The target is a DUF2004 domain-containing protein from Bacillaceae.

Target sequence: MESIQLFTKFMGLHADTAIDERKISFESTELYQDEIDEKLIPIMHLKQLPNPIQFDTLLYEDDKGNDWIAGIVVNPATNVREYIVLIHNGQPIVNEFLL

Starting antibody Fv, with heavy (H:) and light (L:) chains each numbered sequentially: VH: EVQLVESGGGLVQPGGSLRLSCAASGFTSKYYYMHWVRQAPGKGLEWVASIRSTGSLISYADSVKGRFTISADTSKNTAYLQMNSLRAEDTAVYYCARADPRDYKSILLPDKIPFDYWGQGTLVTVSS VL: DIQMTQSPSSLSASVGDRVTITCRASQSILSFLAWYQQKPGKAPKLLIYSASNLASGVPSRFSGSRSGTDFTLTISSLQPEDFATYYCQQLYKPPLTFGQGTKVEIK

Predicted complex (target, then binder):
């Protein structure tokens, strides 16, 4: 499943507004684990992830002015999406490994 | 104690070159972002360029693209701004500023954190 | 490029006054906005990050808020040391543009 589809799936479970995919901003980022706040991704999850981590990062402002940010961990060798963190107004509300 | 010290400013003729340095000390972070911000006399702040300490994630203001080159030397904790083809409108105080994602980890986007440490500035004057 | 329109360009106020400075982004920047204070001859100092978070060591009389693309810096009770120029900056994407500044003068 592509990163935009994962984002809309997980955001759709929590948002109370329609998602306009044309408003989604996409960035590819690389983060070392000590650049990641433990409150966003728990240490127990970080230990199972590479260092540095390749993210597909998606940003969206909904119609009510709420900020949605997803970090989706991409395995660079296989292109498989392995993990998602979903952040709503600065607070992580989803932390899941993807199978 | 955390310090950023700029150097290399001075008087130069139009079309000339200067290289600015920003030496960082008192920081314990291995990975950080360095920025150059300039301020023309009596004017506001203008962002110029950014680089991650690893030498990656380089970006420039349109006004300086092709003329200025930002670089970093992690072994010396120093960022550089090579300024070529200088123009009168490049006359400004040049500040280096640092952003450290470890201080502002809550956003998961290391290139979008605030400039929390600033140097004293170095004056660049471009005139005939 | 994202334009940051700051208002007013200058204001005069008395000690104890509530001061409000606004900054408008030309497009959504989420909450990736910082406020800086700059005194004459000095480097800028971070006041507010992520639109509303107070930077370390900054007095609680300073606060920031966001409504859509409109951002506000408030000084609840102006002090003599708050005489300065204030800048907003968007950090959403390069170029990392600043507003043009608001000069606050004490009457």
């Amino acid at each position: 499943m592509e990163s935009i589809q994962l984002f809309t799936k997980f955001m759709g479970l929590h948002a109370d507004t329609a998602i306009d995919e044309r408003k989604i901003s996409f960035e590819s980022t690389e983060l070392y684990q000590d650049e990641i706040d433990e409150k966003l991704i728990p240490i127990m999850h970080l230990k199972q992830l590479p260092n540095p981590i390749q993210f597909d990062t998606l940003l969206y402002e909904d119609d009510k002015g709420n900020d949605w940010i997803a970090g989706i961990v991409v395995n660079p060798a296989t292109n498989v999406r392995e993990y998602i963190v979903l952040i709503h107004n600065g607070q992580p509300i989803v932390n899941e490994f993807l199978l | 104690e955390v310090q950023l010290v700029e150097s290399g400013g001075g008087l130069v003729q139009p079309g000339g070159s200067l290289r600015l340095s920003c030496a960082a000390s008192g920081f314990t972070s291995k990975y950080y972002y360095m920025h150059w911000v300039r301020q023309a006399p009596g004017k506001g702040l203008e962002w110029v360029a950014s680089i991650r300490s690893t030498g990656s994630l380089i970006s420039y203001a349109d006004s300086v693209k092709g003329r200025f080159t930002i670089s970093a030397d992690t072994s010396k904790n120093t960022a550089y701004l090579q300024m070529n083809s200088l123009r009168a409108e490049d006359t400004a105080v040049y500040y280096c500023a640092r952003a450290d994602p470890r201080d502002y980890k809550s956003i998961l986007l290391p290139d979008k954190i605030p400039f929390d440490y600033w140097g004293q500035g170095t004056l660049v004057t471009v005139s005939s | 490029d994202i334009q940051m329109t700051q208002s007013p360009s200058s204001l005069s106020a008395s000690v104890g006054d509530r001061v409000t400075i606004t900054c408008r982004a030309s497009q959504s920047i989420l909450s990736f906005l910082a406020w800086y204070q700059q005194k004459p001859g000095k480097a800028p100092k971070l006041l507010i990050y992520s639109a509303s978070n107070l930077a370390s060591g900054v007095p609680s009389r300073f606060s920031g808020s966001r409504s859509g693309t409109d951002f506000t810096l408030t000084i609840s009770s102006l002090q003599p040391e708050d005489f300065a120029t204030y800048y907003c900056q968007q950090l959403y994407k390069p170029p990392l543009t600043f507003g043009q500044g608001t000069k606050v003068e004490i009457k």

All structures and effects on binding here are a model's predictions, presumably reasonable but never measured.

## Design 1: CDR-H3

H:Ser106Ile/H:Leu109Val improves predicted binding over the starting antibody. Position 106 trades glancing contacts with the target's Asp37 and Leu40 for one with Gly90 (unprefixed residues always belong to the target). H:Leu109 packs on Thr57 and Leu59, which the shorter valine only grazes, while L:Tyr92 gains packing on Leu59. These contacts do not clearly explain the gain or assign it to either substitution. Both carry forward as the reference, the best design so far.

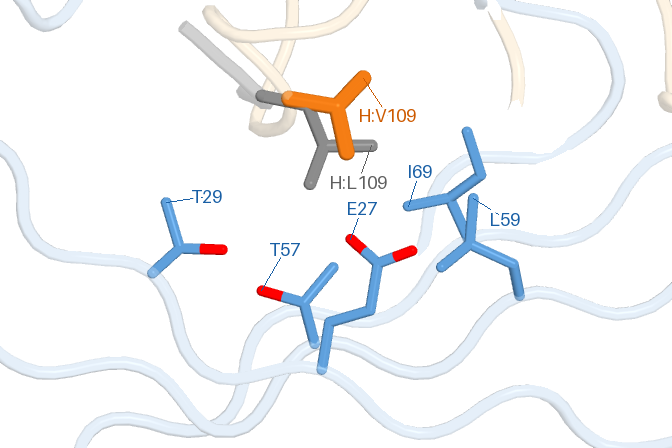
H:Leu109Val near Thr57 and Leu59, with the old side chain gray, the new one orange and target residues blue. Each close-up shows one of several predicted models, with close polar atoms joined by dashes; the text counts only contacts that most of the models share.

## Design 2: CDR-H1 and CDR-L1

H:Tyr31Phe/L:Ser31Lys is predicted to be deleterious. Phenylalanine keeps the tyrosine's packing on Tyr32 and Glu35. L:Ser31 hydrogen-bonds to Asp67 through both backbone and side chain, whereas lysine hardly reaches it despite the complementary charge. Either substitution could be responsible, and the reference stands.

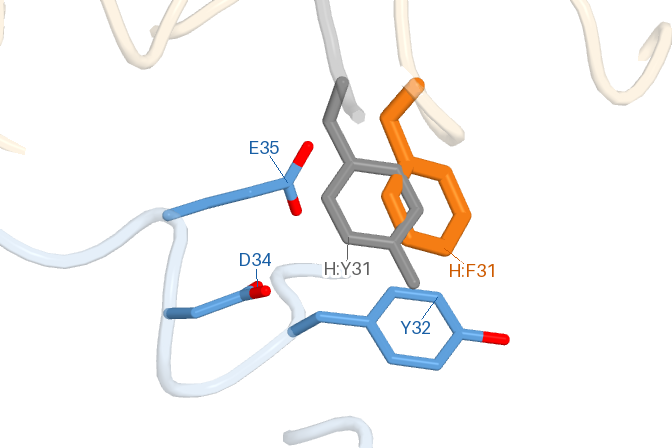
H:Tyr31Phe beside Tyr32, Asp34 and Glu35.

## Design 3: CDR-H3 and CDR-L3

With H:Pro110Gly/L:Tyr92Phe, predicted binding is essentially unchanged. Proline packs on Thr29 and Leu31, while glycine only brushes Leu31. Phenylalanine loses the tyrosine's hydrogen bond to Ser25 but packs on Ser25 and Leu59. Elsewhere, H:Leu108 gains a backbone hydrogen bond to Thr57 and L:Ser31 loses its bonds to Asp67. Gains and losses may cancel; neither substitution is kept.

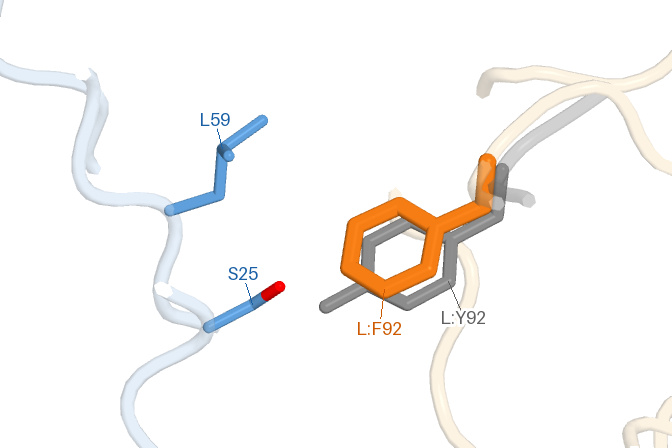
L:Tyr92Phe beside Ser25 and Leu59.

## Design 4: CDR-H2

Predicted affinity decreases with H:Arg52His. Arginine forms salt bridges with Glu30 and Glu35 and hydrogen-bonds to the Glu30 backbone. Histidine packs on Tyr32 and hydrogen-bonds to Glu35, but loses Glu30. Shorter and mostly uncharged, it is probably less able to span two acidic residues.

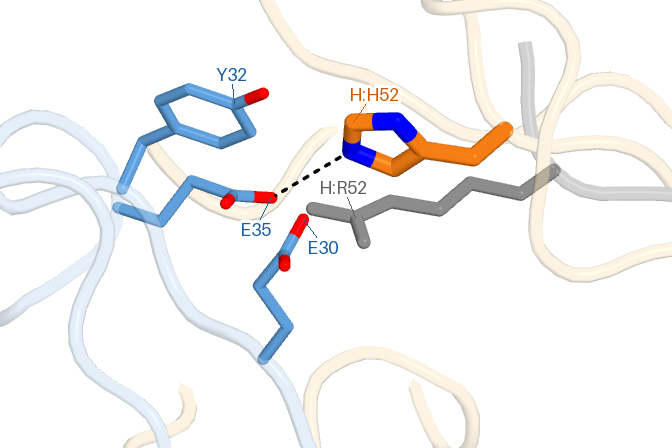
H:Arg52His among Glu30, Tyr32 and Glu35.

## Design 5: CDR-L1

L:Phe32Pro is computed to be strongly unfavorable. Phenylalanine covers Leu59 and Ile69, two hydrophobic strand residues, while proline makes no stable target contact. Proline also constrains the backbone, and neighboring L:Ser31 loses its backbone hydrogen bond to Asp67. Both lost packing and an altered loop plausibly contribute.

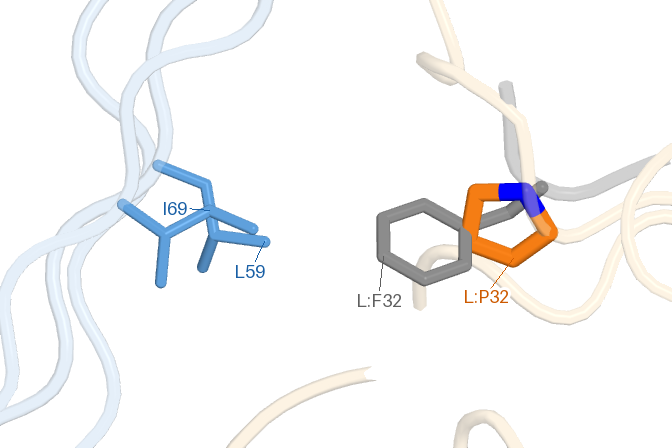
L:Phe32Pro beside Leu59 and Ile69.

## Design 6: CDR-H1 and CDR-H3

Predicted binding is reduced by H:Tyr31Asn/H:Leu108Phe. Asparagine keeps the contact with Tyr32 but loses Glu35. H:Leu108 sits among Leu40, Phe55, Ile69, Ala70, Gly71 and Ile87; phenylalanine exchanges Ile69 and Ala70 for Leu31 and Val85. L:Ser31 also loses its bonds to Asp67. The larger ring may shift the antibody, but its effect cannot be separated from the asparagine's.

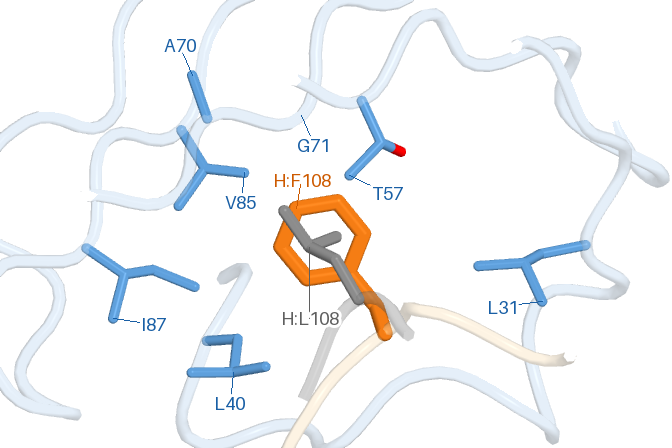
H:Leu108Phe among Leu31, Leu40, Ala70, Gly71, Val85 and Ile87.

## Design 7: CDR-L1

Predicted affinity decreases sharply with L:Leu30Val. Leucine packs on Leu59, Asp67 and Ile69, whereas valine reaches only Asp67. L:Phe32 loses Ile69 too, and L:Ser31 loses its backbone bond to Asp67. Hydrophobicity alone seems insufficient: the side chain apparently needs leucine's reach to seat this loop on the strands.

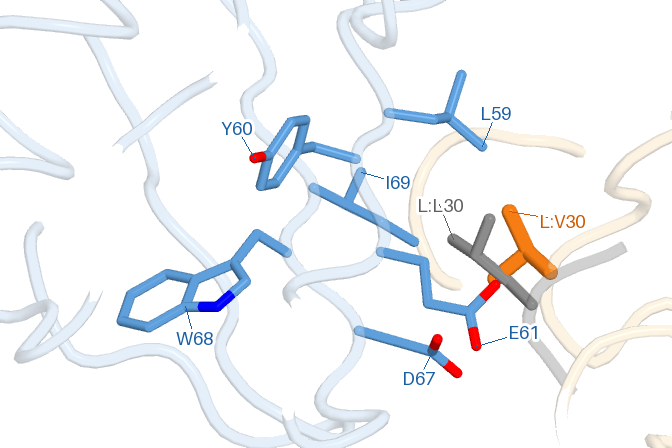
L:Leu30Val near Leu59, Asp67 and Ile69.

## Design 8: CDR-H3

H:Pro110Glu is computed to be unfavorable. Glutamate keeps the Thr29 contact and adds a hydrogen bond to the Glu30 backbone, but gives up proline's packing on Leu31. That bond may not repay the cost of fitting a longer, negatively charged side chain against an acidic target.

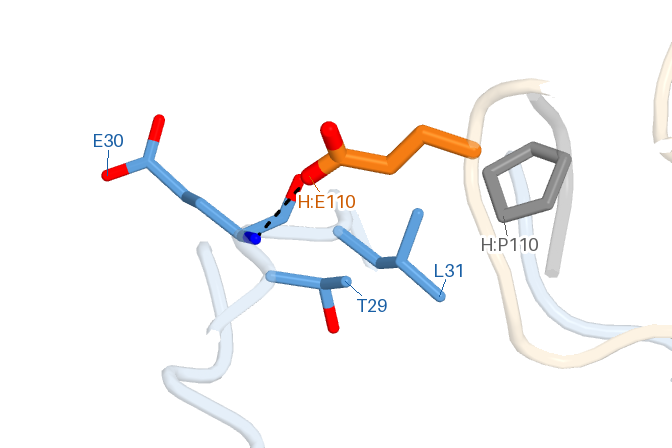
H:Pro110Glu alongside Thr29, Glu30 and Leu31.

## Design 9: CDR-H3 and CDR-L1

For H:Leu108Phe/L:Leu30Ala, predicted binding is greatly reduced. In the reference, both leucines pack on hydrophobic target surface, each touching Ile69. The new complex cannot be placed with confidence, so its contacts are unknown. Shortening L:Leu30 echoes design 7, although the phenylalanine may also contribute.

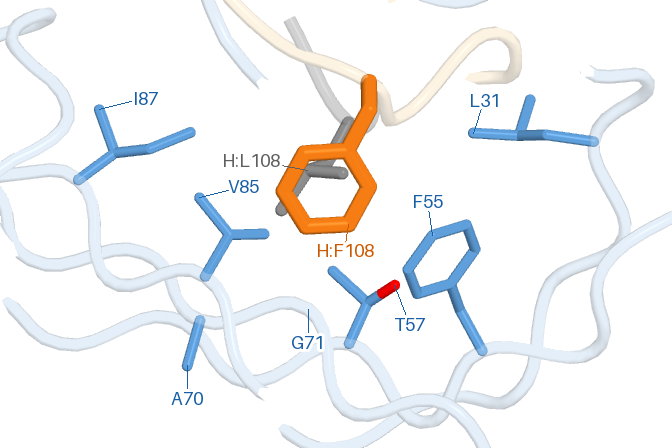
H:Leu108Phe with Leu31, Phe55, Val85 and Ile87.

## Design 10: CDR-H3

H:Lys112Tyr is predicted to be deleterious. Lysine both forms a salt bridge with Glu27 and packs on Leu59; tyrosine preserves only the packing. The positive charge probably matters here, especially as neighboring H:Asp111 lies near Glu27 and shares its negative charge.

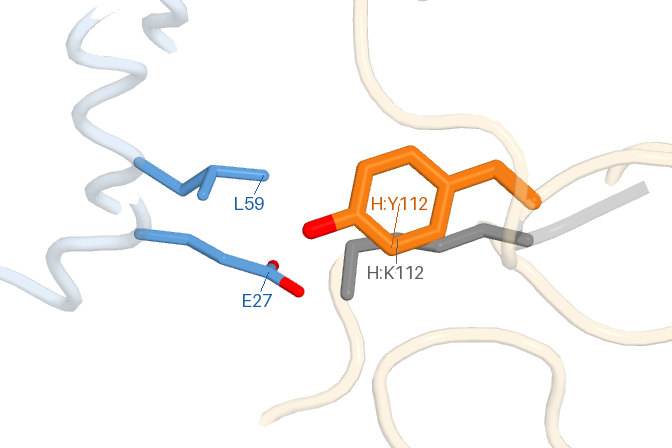
H:Lys112Tyr beside Glu27 and Leu59.

## Design 11: CDR-H3 and CDR-L1

H:Ile106Val/L:Ser31Gly is predicted to be roughly neutral. Isoleucine grazes Gly90, and valine lightly touches Leu40, Ile87 and Gly90, so neither is closely packed. Glycine loses serine's side-chain hydrogen bond to Asp67 but keeps the backbone one, suggesting that the hydroxyl is dispensable in this pairing. The reference stays.

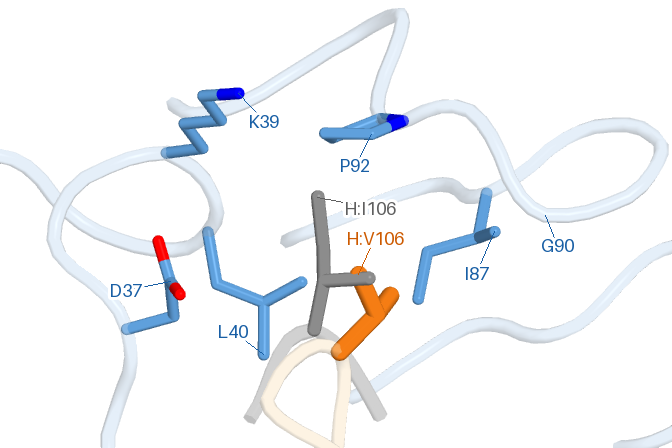
H:Ile106Val near Leu40, Ile87 and Gly90.

## Design 12: CDR-H3

With H:Pro110Ile, predicted affinity decreases. Isoleucine retains the packing on Leu31 but loses Thr29. Both glutamate and isoleucine are thus unfavorable, while glycine is tolerated alongside L:Tyr92Phe. The position may need a compact residue, or a backbone shape that proline and glycine adopt more readily.

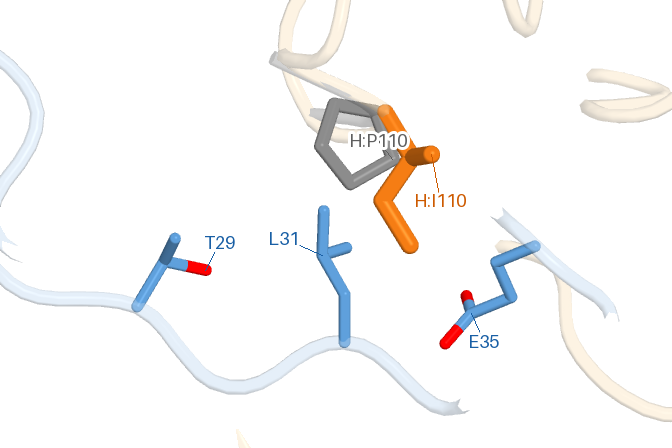
H:Pro110Ile near Thr29, Leu31 and Glu35.

## Design 13: CDR-H1

On its own, H:Tyr31Phe reduces predicted binding. Tyrosine packs on Tyr32 and Glu35, but here phenylalanine has no lasting target contact, and neighboring H:Tyr32 engages Asp34 and Glu35 instead. The hydroxyl may suit this acidic loop. Since the same phenylalanine stays packed in design 2, its displacement is an uncertain explanation, but that earlier loss need not come from the lysine alone.

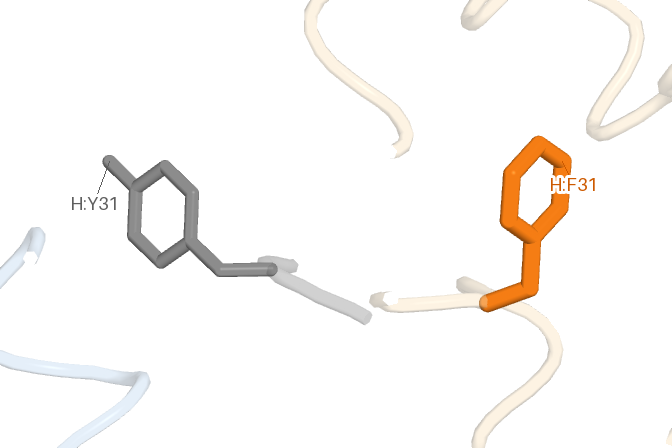
H:Tyr31Phe, with the old binder laid onto the new pose and no target residue close enough to be drawn.

## Design 14: CDR-H3

Predicted affinity increases with H:Ile107Tyr. Isoleucine only skims Leu31 and Leu40, whereas tyrosine packs on Asp37, Lys39, Leu40 and Pro92. The ring probably supplies the missing reach and surface, with a hydroxyl compatible with these partly charged surroundings. This design becomes the reference.

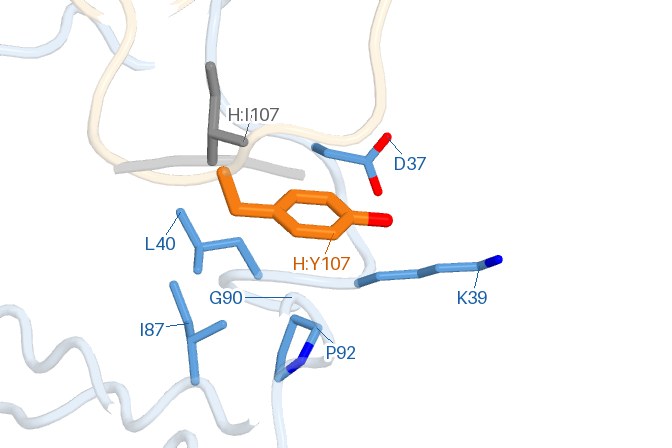
H:Ile107Tyr among Asp37, Lys39, Leu40 and Pro92.

## Design 15: CDR-H3

H:Tyr107Ser/H:Leu108Phe is computed to be unfavorable against the new reference. Serine gives up all of the tyrosine's packing. At position 108, phenylalanine keeps Phe55, Gly71 and Ile87, loses Thr57, and adds Leu40, Ile69 and Val85. That broader contact does not rescue the pair. Losing the tyrosine is a plausible cause, though neither substitution is tested alone.

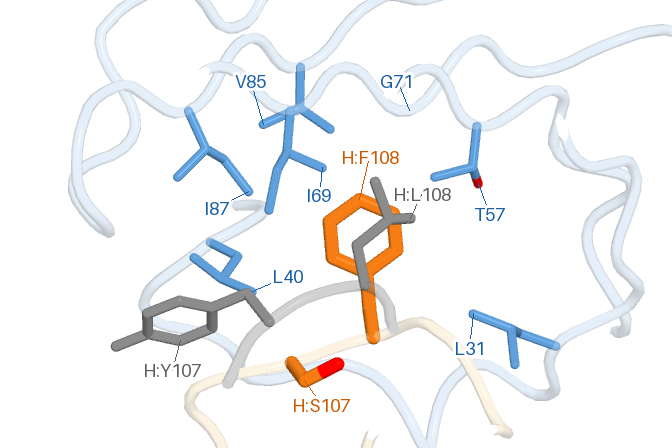
H:Leu108Phe and H:Tyr107Ser with Leu31, Leu40, Thr57, Ile69, Val85 and Ile87.

## What the predictions favor

The best antibody is design 14, carrying H:Ser106Ile/H:Ile107Tyr/H:Leu109Val. Its predicted binding is greatly improved over the start, and its interface is confidently modelled.

Final sequence: VH: EVQLVESGGGLVQPGGSLRLSCAASGFTSKYYYMHWVRQAPGKGLEWVASIRSTGSLISYADSVKGRFTISADTSKNTAYLQMNSLRAEDTAVYYCARADPRDYKIYLVPDKIPFDYWGQGTLVTVSS VL: DIQMTQSPSSLSASVGDRVTITCRASQSILSFLAWYQQKPGKAPKLLIYSASNLASGVPSRFSGSRSGTDFTLTISSLQPEDFATYYCQQLYKPPLTFGQGTKVEIK

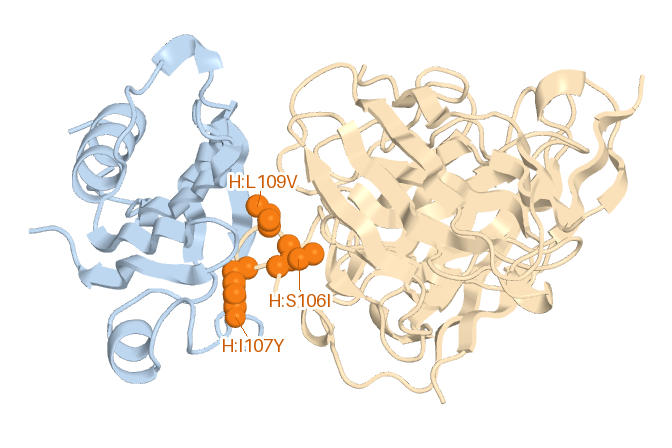
The final complex, with the target pale blue, the binder pale orange and side chains that differ from the start as orange spheres.

On the target's strands, the predictions favor well-fitted hydrophobic side chains. L:Leu30 and L:Phe32 cover the Leu59/Ile69 patch, and the largest predicted losses all involve replacing one of them. H:Leu108 packs on Phe55, Thr57, Gly71 and Ile87; every design with phenylalanine there fares worse, though each carries a second substitution. Beside it, position 107 favors a large aromatic residue reaching Leu40 and Pro92, and position 110 a compact one against Leu31.

The target's acidic residues call for positive charges and hydrogen-bond donors. H:Arg52 pairs with Glu35 and H:Lys112 with Glu27, while H:Tyr31 packs on Tyr32 and hydrogen-bonds to Asp34 in the final model. L:Ser31 bonds to Asp67, apparently needing mainly its backbone. Salt bridges from H:Lys30 to Asp34 and from framework L:Arg66 to Glu61 and Asp67 fit this pattern but remain untested.

The predictions argue against shortening L:Leu30, putting proline at L:32, removing the charge at H:52 or H:112, removing the hydroxyl of H:Tyr31, or placing a bulkier residue at H:110.